Ribonuclease P protein component 4, from Archaea, presents a surface rich in arginine and lysine, with nonpolar side chains scattered among the charges. A partner must displace water from both kinds of group and compensate the charges it buries. Here the partner is a nanobody, numbered sequentially like the target. All structures and binding effects are computed predictions rather than measurements.

Target sequence: MRRGNKPGFLLQVVRERISILFQLAEKELKTHPDRARRYISLARKLGMKYNVRFPRRLKRRFCKKCGILWIPGYNLKVRLNSRRKVMEYRCECGVVRGFPLHPRIQKEIVG

Starting nanobody: QVQLVESGGGMVQPGGSLRLSCAASGFTYYFDESSWVRRAPGKGPEWVSYIFDYYGETIYADSVKGRFTISRDNAKNTLYLQMNSLKPEDTALYYCAREGDNIFEDKYYWGQGTQVTVSS

Backbone model:
């Protein structure tokens, strides 16, 4: 038996659950960091299970290596690298990631 | 419908101060980051300052560090840029930009900009 004719409805429910898990991780991060990691882990598993791709905005919210939710100024040092036009993210665990400065804003303001 | 409206620009002498405002409508209070971007005549955009949501961490470009302060009032859904010790090189069209409410969208919104002119 097929469940519904609207894969978009299922996708919407899964996205909502992932959003809730990120909110729970944020609430619990300071008092229960291990629980916050578990919420992020579950969100990633839901994304894989239902083929829900994380956009760049969401990928900038957690460490792929240690699984912690990133909060700038708390467990993440953020630095603007003007020469390379990137935002440098340094996790407490030691991982460093670079993310491009908002390329859509740059294109539309210039154009 | 979402909208951002910048205001508070004007003409000011070097060393003066201005406070820019960015009134947001159609957004909830939760968002990941907001920023001020400026575009000087004949130049590309320069990211001036960021404020990250929830915990309020701030970042500044080196050119404005110590002179500019980004802040927000979540009750009024308004972003601010306090600009002190203004220099002629700060002359630009200033835009506020912020992410939308949906974390599954890579959308940014910005207003029409407010002009800041610093000259003798």
């Amino acid at each position: 038996m097929r469940r519904g004719n609207k894969p978009g409805f299922l996708l919407q429910v899964v996205r909502e659950r992932i959003s809730i898990l990120f909110q729970l991780a944020e609430k619990e991060l300071k008092t229960h960091p291990d629980r916050a990691r578990r919420y992020i882990s579950l969100a990633r598993k839901l994304g894989m299970k239902y083929n829900v791709r994380f956009p760049r905005r969401l990928k900038r919210r957690f460490c792929k290596k240690c699984g912690i939710l990133w909060i700038p100024g708390y467990n993440l040092k953020v630095r603007l690298n003007s020469r390379r036009k990137v935002m440098e993210y340094r996790c407490e665990c030691g991982v460093v990631r670079g993310f491009p400065l908002h390329p859509r804003i740059q294109k539309e303001i210039v154009g | 419908q979402v909208q951002l409206v910048e205001s508070g620009g004007g003409m000011v002498q070097p060393g003066g101060s201005l406070r820019l405002s960015c009134a947001a409508s159609g957004f909830t209070y939760y968002f990941d980051e907001s920023s001020w971007v400026r575009r000087a005549p004949g130049k590309g955009p320069e990211w001036v300052s960021y404020i990250f949501d929830y915990y309020g961490e701030t970042i500044y470009a080196d050119s404005v560090k110590g002179r500019f302060t980004i802040s927000r009032d979540n009750a009024k859904n308004t972003l601010y840029l306090q600009m002190n010790s203004l220099k002629p090189e700060d002359t630009a069209l200033y835009y506020c930009a912020r992410e939308g409410d949906n974390i599954f969208e890579d959308k940014y919104y910005w207003g029409q900009g407010t002009q800041v002119t610093v000259s003798s």

At the start, the nanobody's CDR3 loop lies against target residues R15, I18, V52 and P55 to L58, while CDR2 reaches target E26, P72 and V78. Each design is made from, and compared with, the best so far, called the reference.

The F104R/D106M variant is predicted to bind far less strongly than the starting reference. Binder F104 rests against target R15, I18, V52 and L58, and binder D106 hydrogen-bonds to the backbone of target R56 and R57. The variant cannot be placed reliably, but adding a cation and removing an anion plausibly suits this basic region poorly.

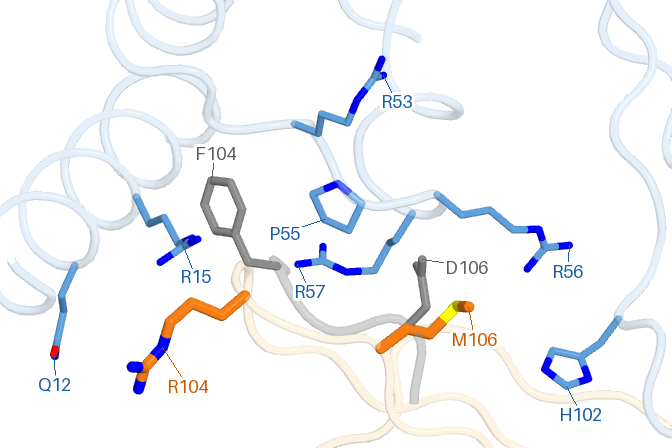
F104R and D106M near target R15, P55, R56 and R57, with old side chains gray, new ones orange and target residues blue. Only one of the repeated predictions is pictured each time, with dashes for its possible hydrogen bonds; the text follows the consensus of the predictions, so the two can differ.

With N102Q, F104D and Y108E, predicted affinity declines steeply. In the reference, N102 bonds through its backbone to target R57, and Y108 engages target R60, H102 and I105. No dependable model of the variant emerges. Added negative charge apparently cannot make up for two missing aromatic rings.

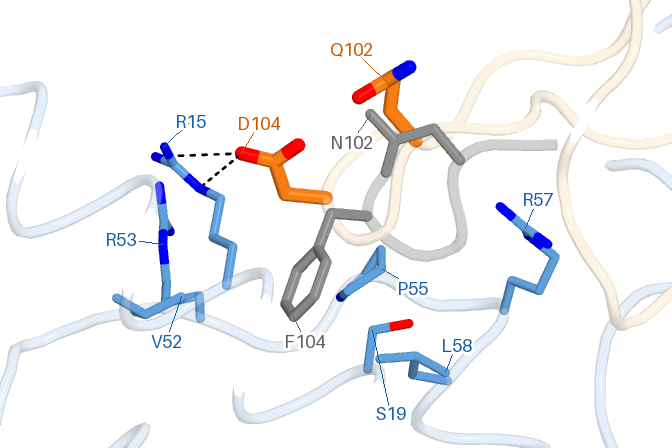
F104D and N102Q near target R15, V52, R57 and L58.

Next to the reference, the D53S/G100T/E105S variant is expected to bind about equally well, and it is not retained. Binder T100 keeps glycine's backbone hydrogen bond to target R57 and adds another, while binder Y108 loses its bond to target R60. Binder positions 53 and 105 make little or no contact in either form.

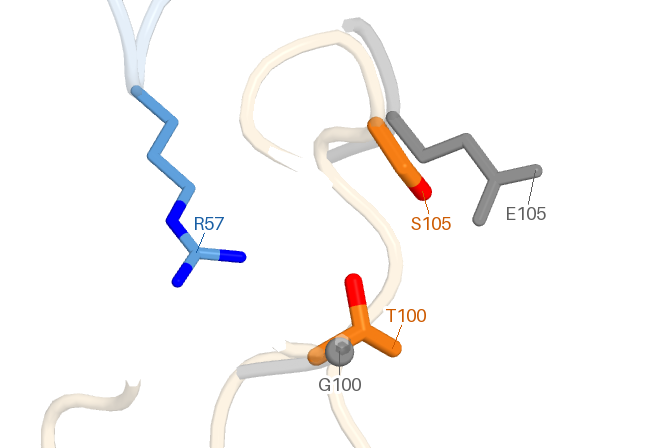
G100T and E105S beside target R57.

For the E33D/F104W/K107E variant, predicted affinity rises, making it the reference. Binder W104 keeps the contacts of phenylalanine, extends to target P55 and hydrogen-bonds to target S19. Binder D33 gives up the glutamate's salt bridge to target R60, and position 107 remains peripheral. The indole, with its broader face and NH donor, is the likeliest source of the gain, although it is not tested alone.

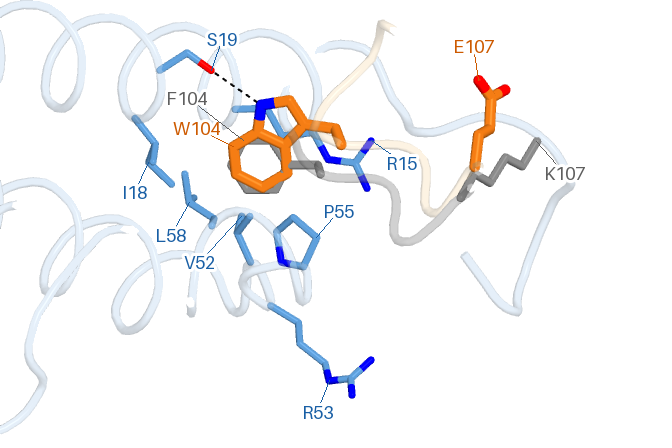
F104W and K107E, with target R15, I18, S19, V52, P55 and L58.

Combining F52L, Y54F and D106T brings a large predicted loss of affinity. In the current reference, F52 lies on target P72, V78 and Y89, Y54 grazes target E26, and D106 hydrogen-bonds to target H102. The variant's placement is uncertain, so the missing ring at 52 and carboxylate at 106 are only suspected causes.

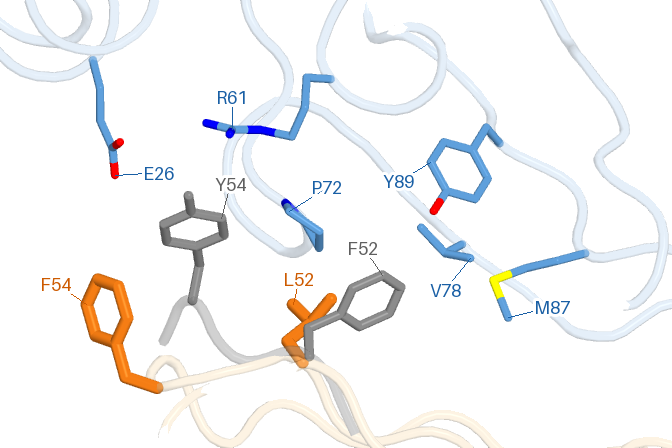
F52L and Y54F, laid onto the reference pose, near target E26, P72, V78 and Y89.

For the binder carrying Y54K and G100S, modelled association is favored over the reference, and both substitutions carry forward. Where tyrosine hardly reached target E26, binder K54 forms a salt bridge, which seems to outweigh the nearby positive charge of target R61. Binder S100 preserves the backbone bond to target R57. Framework contacts also shift and may contribute.

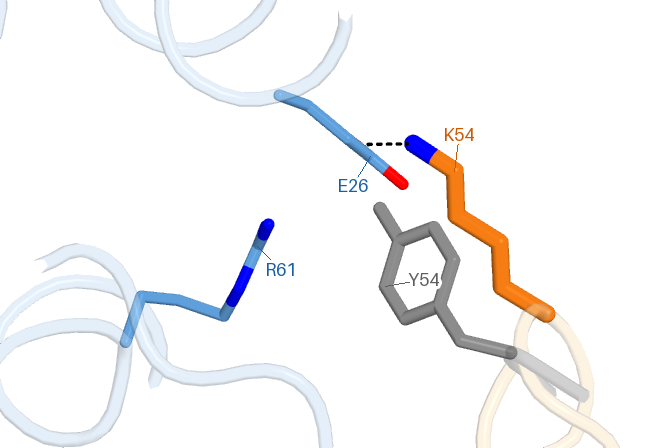
Y54K with target E26 and R61.

The E99W/I103Y/W104E variant is predicted to bind less strongly than the reference. Binder E104 all but leaves the patch that tryptophan covered, and Y103 moves onto part of it, meeting target R15, V52, P55 and L58. Binder W99 trades salt bridges with target R56 and R57 for packing on target R56 and H102. The tyrosine may partly replace the indole, apparently without offsetting the combined losses.

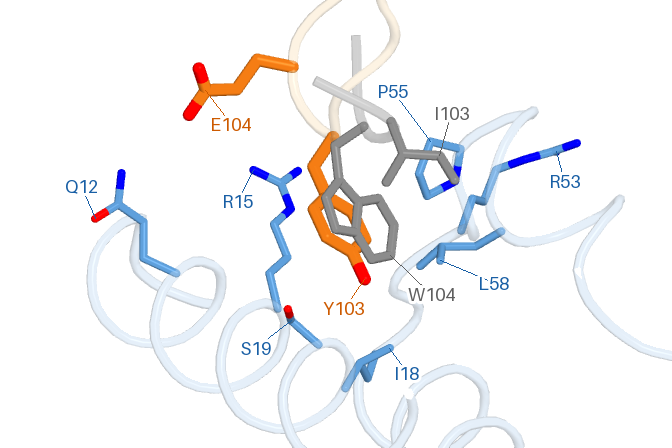
I103Y and W104E, with the old binder laid onto the new pose, near target R15, I18, P55 and L58.

With S34A, E57Y and Y108T, computed affinity improves, and this design becomes the reference. Binder Y57 keeps the glutamate's contacts with target P72 and G73, then reaches target V78, both packing against it and bonding to its backbone. Binder T108 exchanges tyrosine's packing for a hydrogen bond to target R56, which binder D106 also engages anew. Binder A34 makes no steady contact, so the gain plausibly comes from CDR2, CDR3 or both.

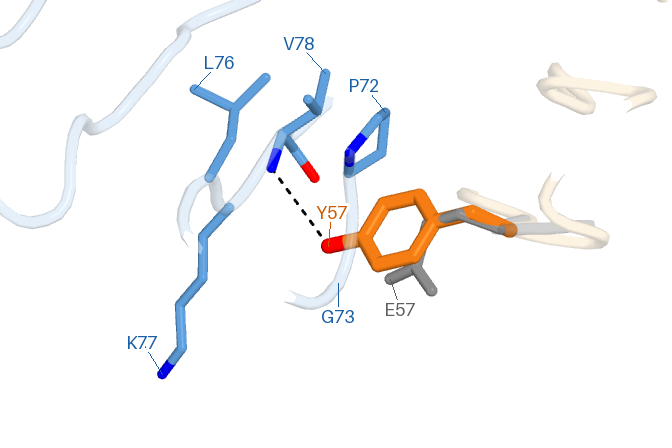
E57Y beside target P72, G73 and V78.

Next to this reference, the F52I/K54N/D106Y variant is predicted to bind worse. Binder I52 no longer reaches target V78, and neutral N54 loses the salt bridge to target E26. Binder Y106 leans on target R57 but lacks the aspartate's salt bridge and hydrogen bond to target R56, which also parts from binder E99 and T108. Lost charge pairing is a reasonable explanation.

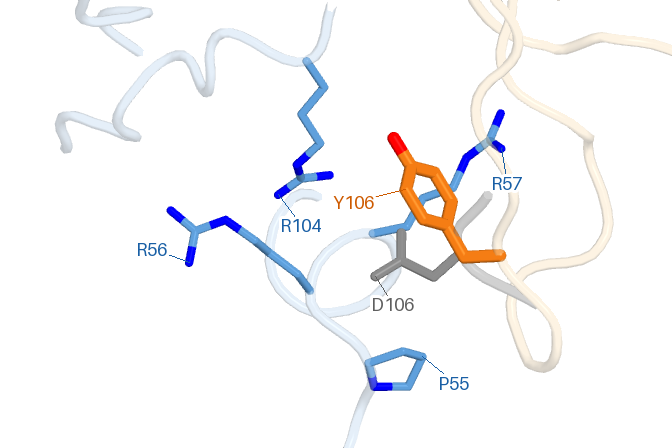
D106Y near target P55, R56 and R57.

For the F52D/Y55F/I59P variant, expected affinity falls sharply. Binder D52 only brushes target P72, leaving a charge where a ring met nonpolar surface. Binder F55 still covers target I71 and P72 but, without a hydroxyl, loses the hydrogen bonds to target E26 and R61. Binder P59 shifts from target V78 and L80 to M87, and may also strain its own strand.

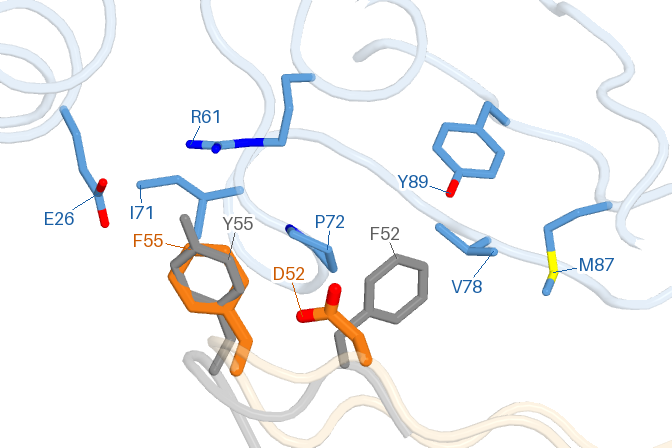
Y55F and F52D with target E26, R61, I71, P72 and V78.

The pair Y30K and N102D leaves predicted affinity roughly level, and the reference stands. Before and after substitution, binder position 30 has no stable contact and position 102 only skims target R57. Charges this marginal to the interface probably stay solvated and matter little.

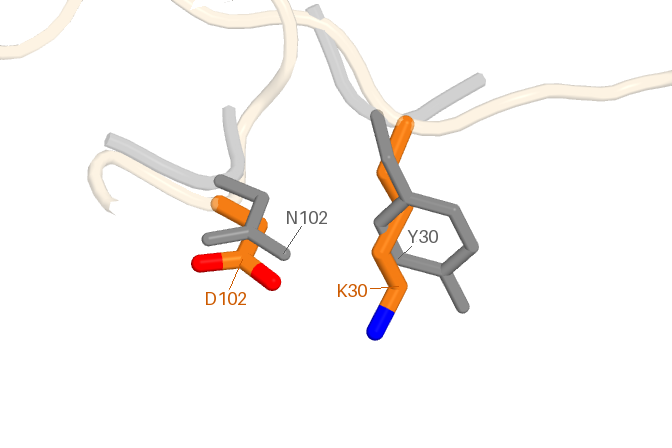
N102D and Y30K, with no target residue close enough to be drawn.

For the binder carrying Y55H, Y57I and S100I, modelled association is disfavored. Binder H55 keeps a hydrogen bond to target E26 but not to R61, and binder I57 loses both packing and bonding to target V78. The backbone bond from binder position 100 survives. The shorter CDR2 side chains seem unable to span the distances that tyrosine does.

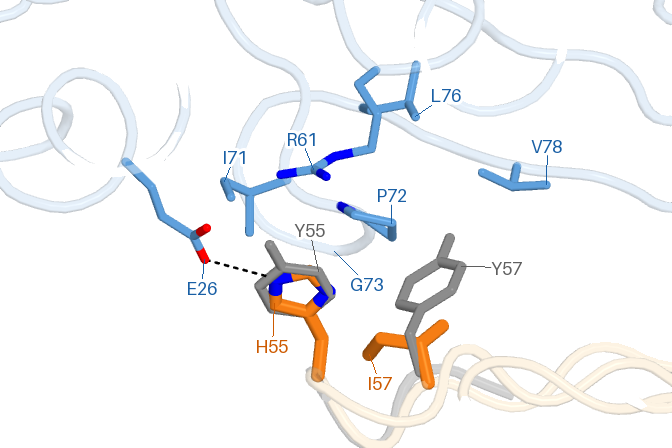
Y55H and Y57I near target E26, R61, P72, G73 and V78.

The Y57I/W104Q/D106Q variant is expected to bind much less strongly. Binder Q104 retains none of the indole's contacts, and I57 touches only target P72. Binder Q106 keeps the aspartate's packing and its bond to the backbone of target R56, but an amide cannot form the salt bridge. Nonpolar burial and charge pairing thus appear to suffer together.

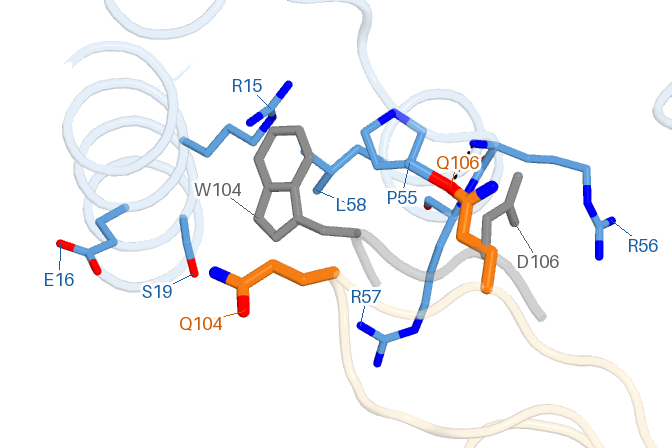
W104Q and D106Q near target R15, S19, P55, R56 and L58.

With F52D, Y57F and E99S, computed affinity declines greatly. Binder D52 loses hold of target P72 and V78. Binder F57 still covers both but has no hydroxyl to offer the target backbone, and S99 forfeits the salt bridges to target R56 and R57. Any of these could contribute.

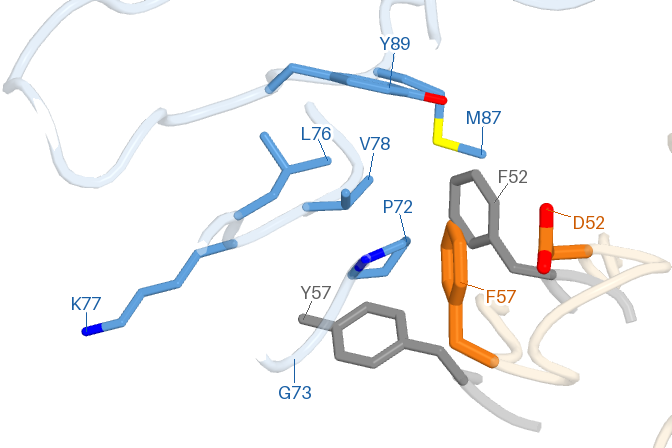
Y57F and F52D with target P72, G73, V78 and Y89.

Next to the reference, the S100R/W104V/D106V variant is expected to bind worse. Binder V104 scarcely reaches target P55, suggesting that nonpolar character is insufficient without size. Binder V106 rests on target R56 with no polar bonds, and R100 makes no lasting contact. The salt bridges from binder D32 to target R57 and from binder E99 to target R56 also disappear.

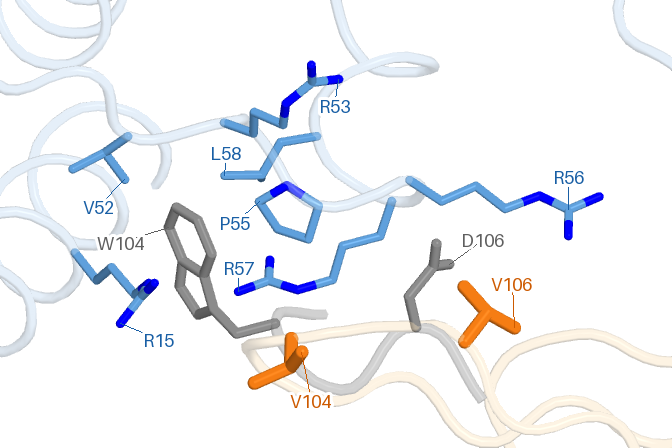
W104V and D106V near target R15, V52, P55 and R56.

For the F52Y/I59Y/S100R variant, predicted affinity falls a long way. Binder Y52 loses target V78, Y59 exchanges target L80 for M87, and R100 here keeps its backbone bond to target R57. The unchanged binder Y55 and Y57 lose their hydrogen bonds to target R61 and V78, respectively. The added bulk may crowd CDR2, though the contacts do not fully explain so large a drop.

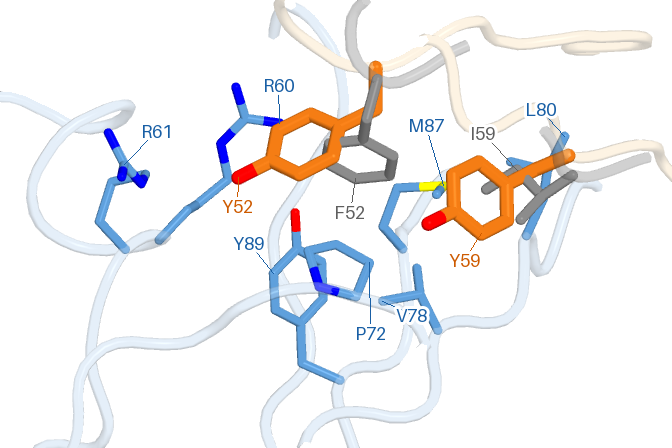
F52Y and I59Y near target P72, V78, L80 and M87.

The best design overall carries E33D, S34A, Y54K, E57Y, G100S, F104W, K107E and Y108T, and is predicted to bind far better than the starting nanobody, with a confidently modelled interface.

Final sequence: QVQLVESGGGMVQPGGSLRLSCAASGFTYYFDDASWVRRAPGKGPEWVSYIFDKYGYTIYADSVKGRFTISRDNAKNTLYLQMNSLKPEDTALYYCARESDNIWEDETYWGQGTQVTVSS

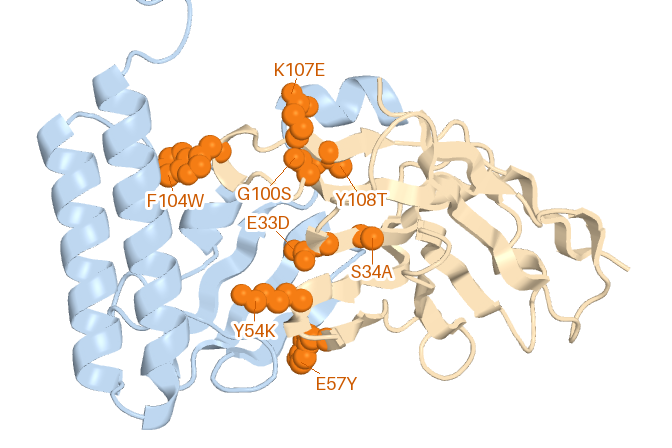
The whole final complex, with the target pale blue, the binder pale orange and side chains that differ from the start as orange spheres.

The predictions favor aromatic contact in two regions of this target, each flanked by specific polar bonds. Because substitutions always come in groups, the role of each position is an inference. In CDR3, the preferred arrangement has tryptophan at 104, covering target R15, I18, V52, P55 and L58 and bonding to S19, with binder I103 packed alongside. Carboxylates at binder 99 and 106, joined by D32 from CDR1, pair with target R56 and R57. Binder position 100 bonds through its backbone and accommodates glycine, serine or threonine.

In CDR2, the predictions favor phenylalanine at 52 and isoleucine at 59 against the nonpolar surface of target P72, V78 and L80. They also favor lysine at 54 opposite target E26, and tyrosines at 55 and 57, whose rings pack while their hydroxyls can form hydrogen bonds. The changes to avoid are those that recur in designs predicted to bind more weakly: a nonaromatic residue at 104, loss of the acid at 99 or 106, and replacement of F52, Y55, Y57 or I59, sometimes even by a close relative. Although the target is basic, negative charge appears useful where it meets a particular arginine, and costly where it displaces a ring.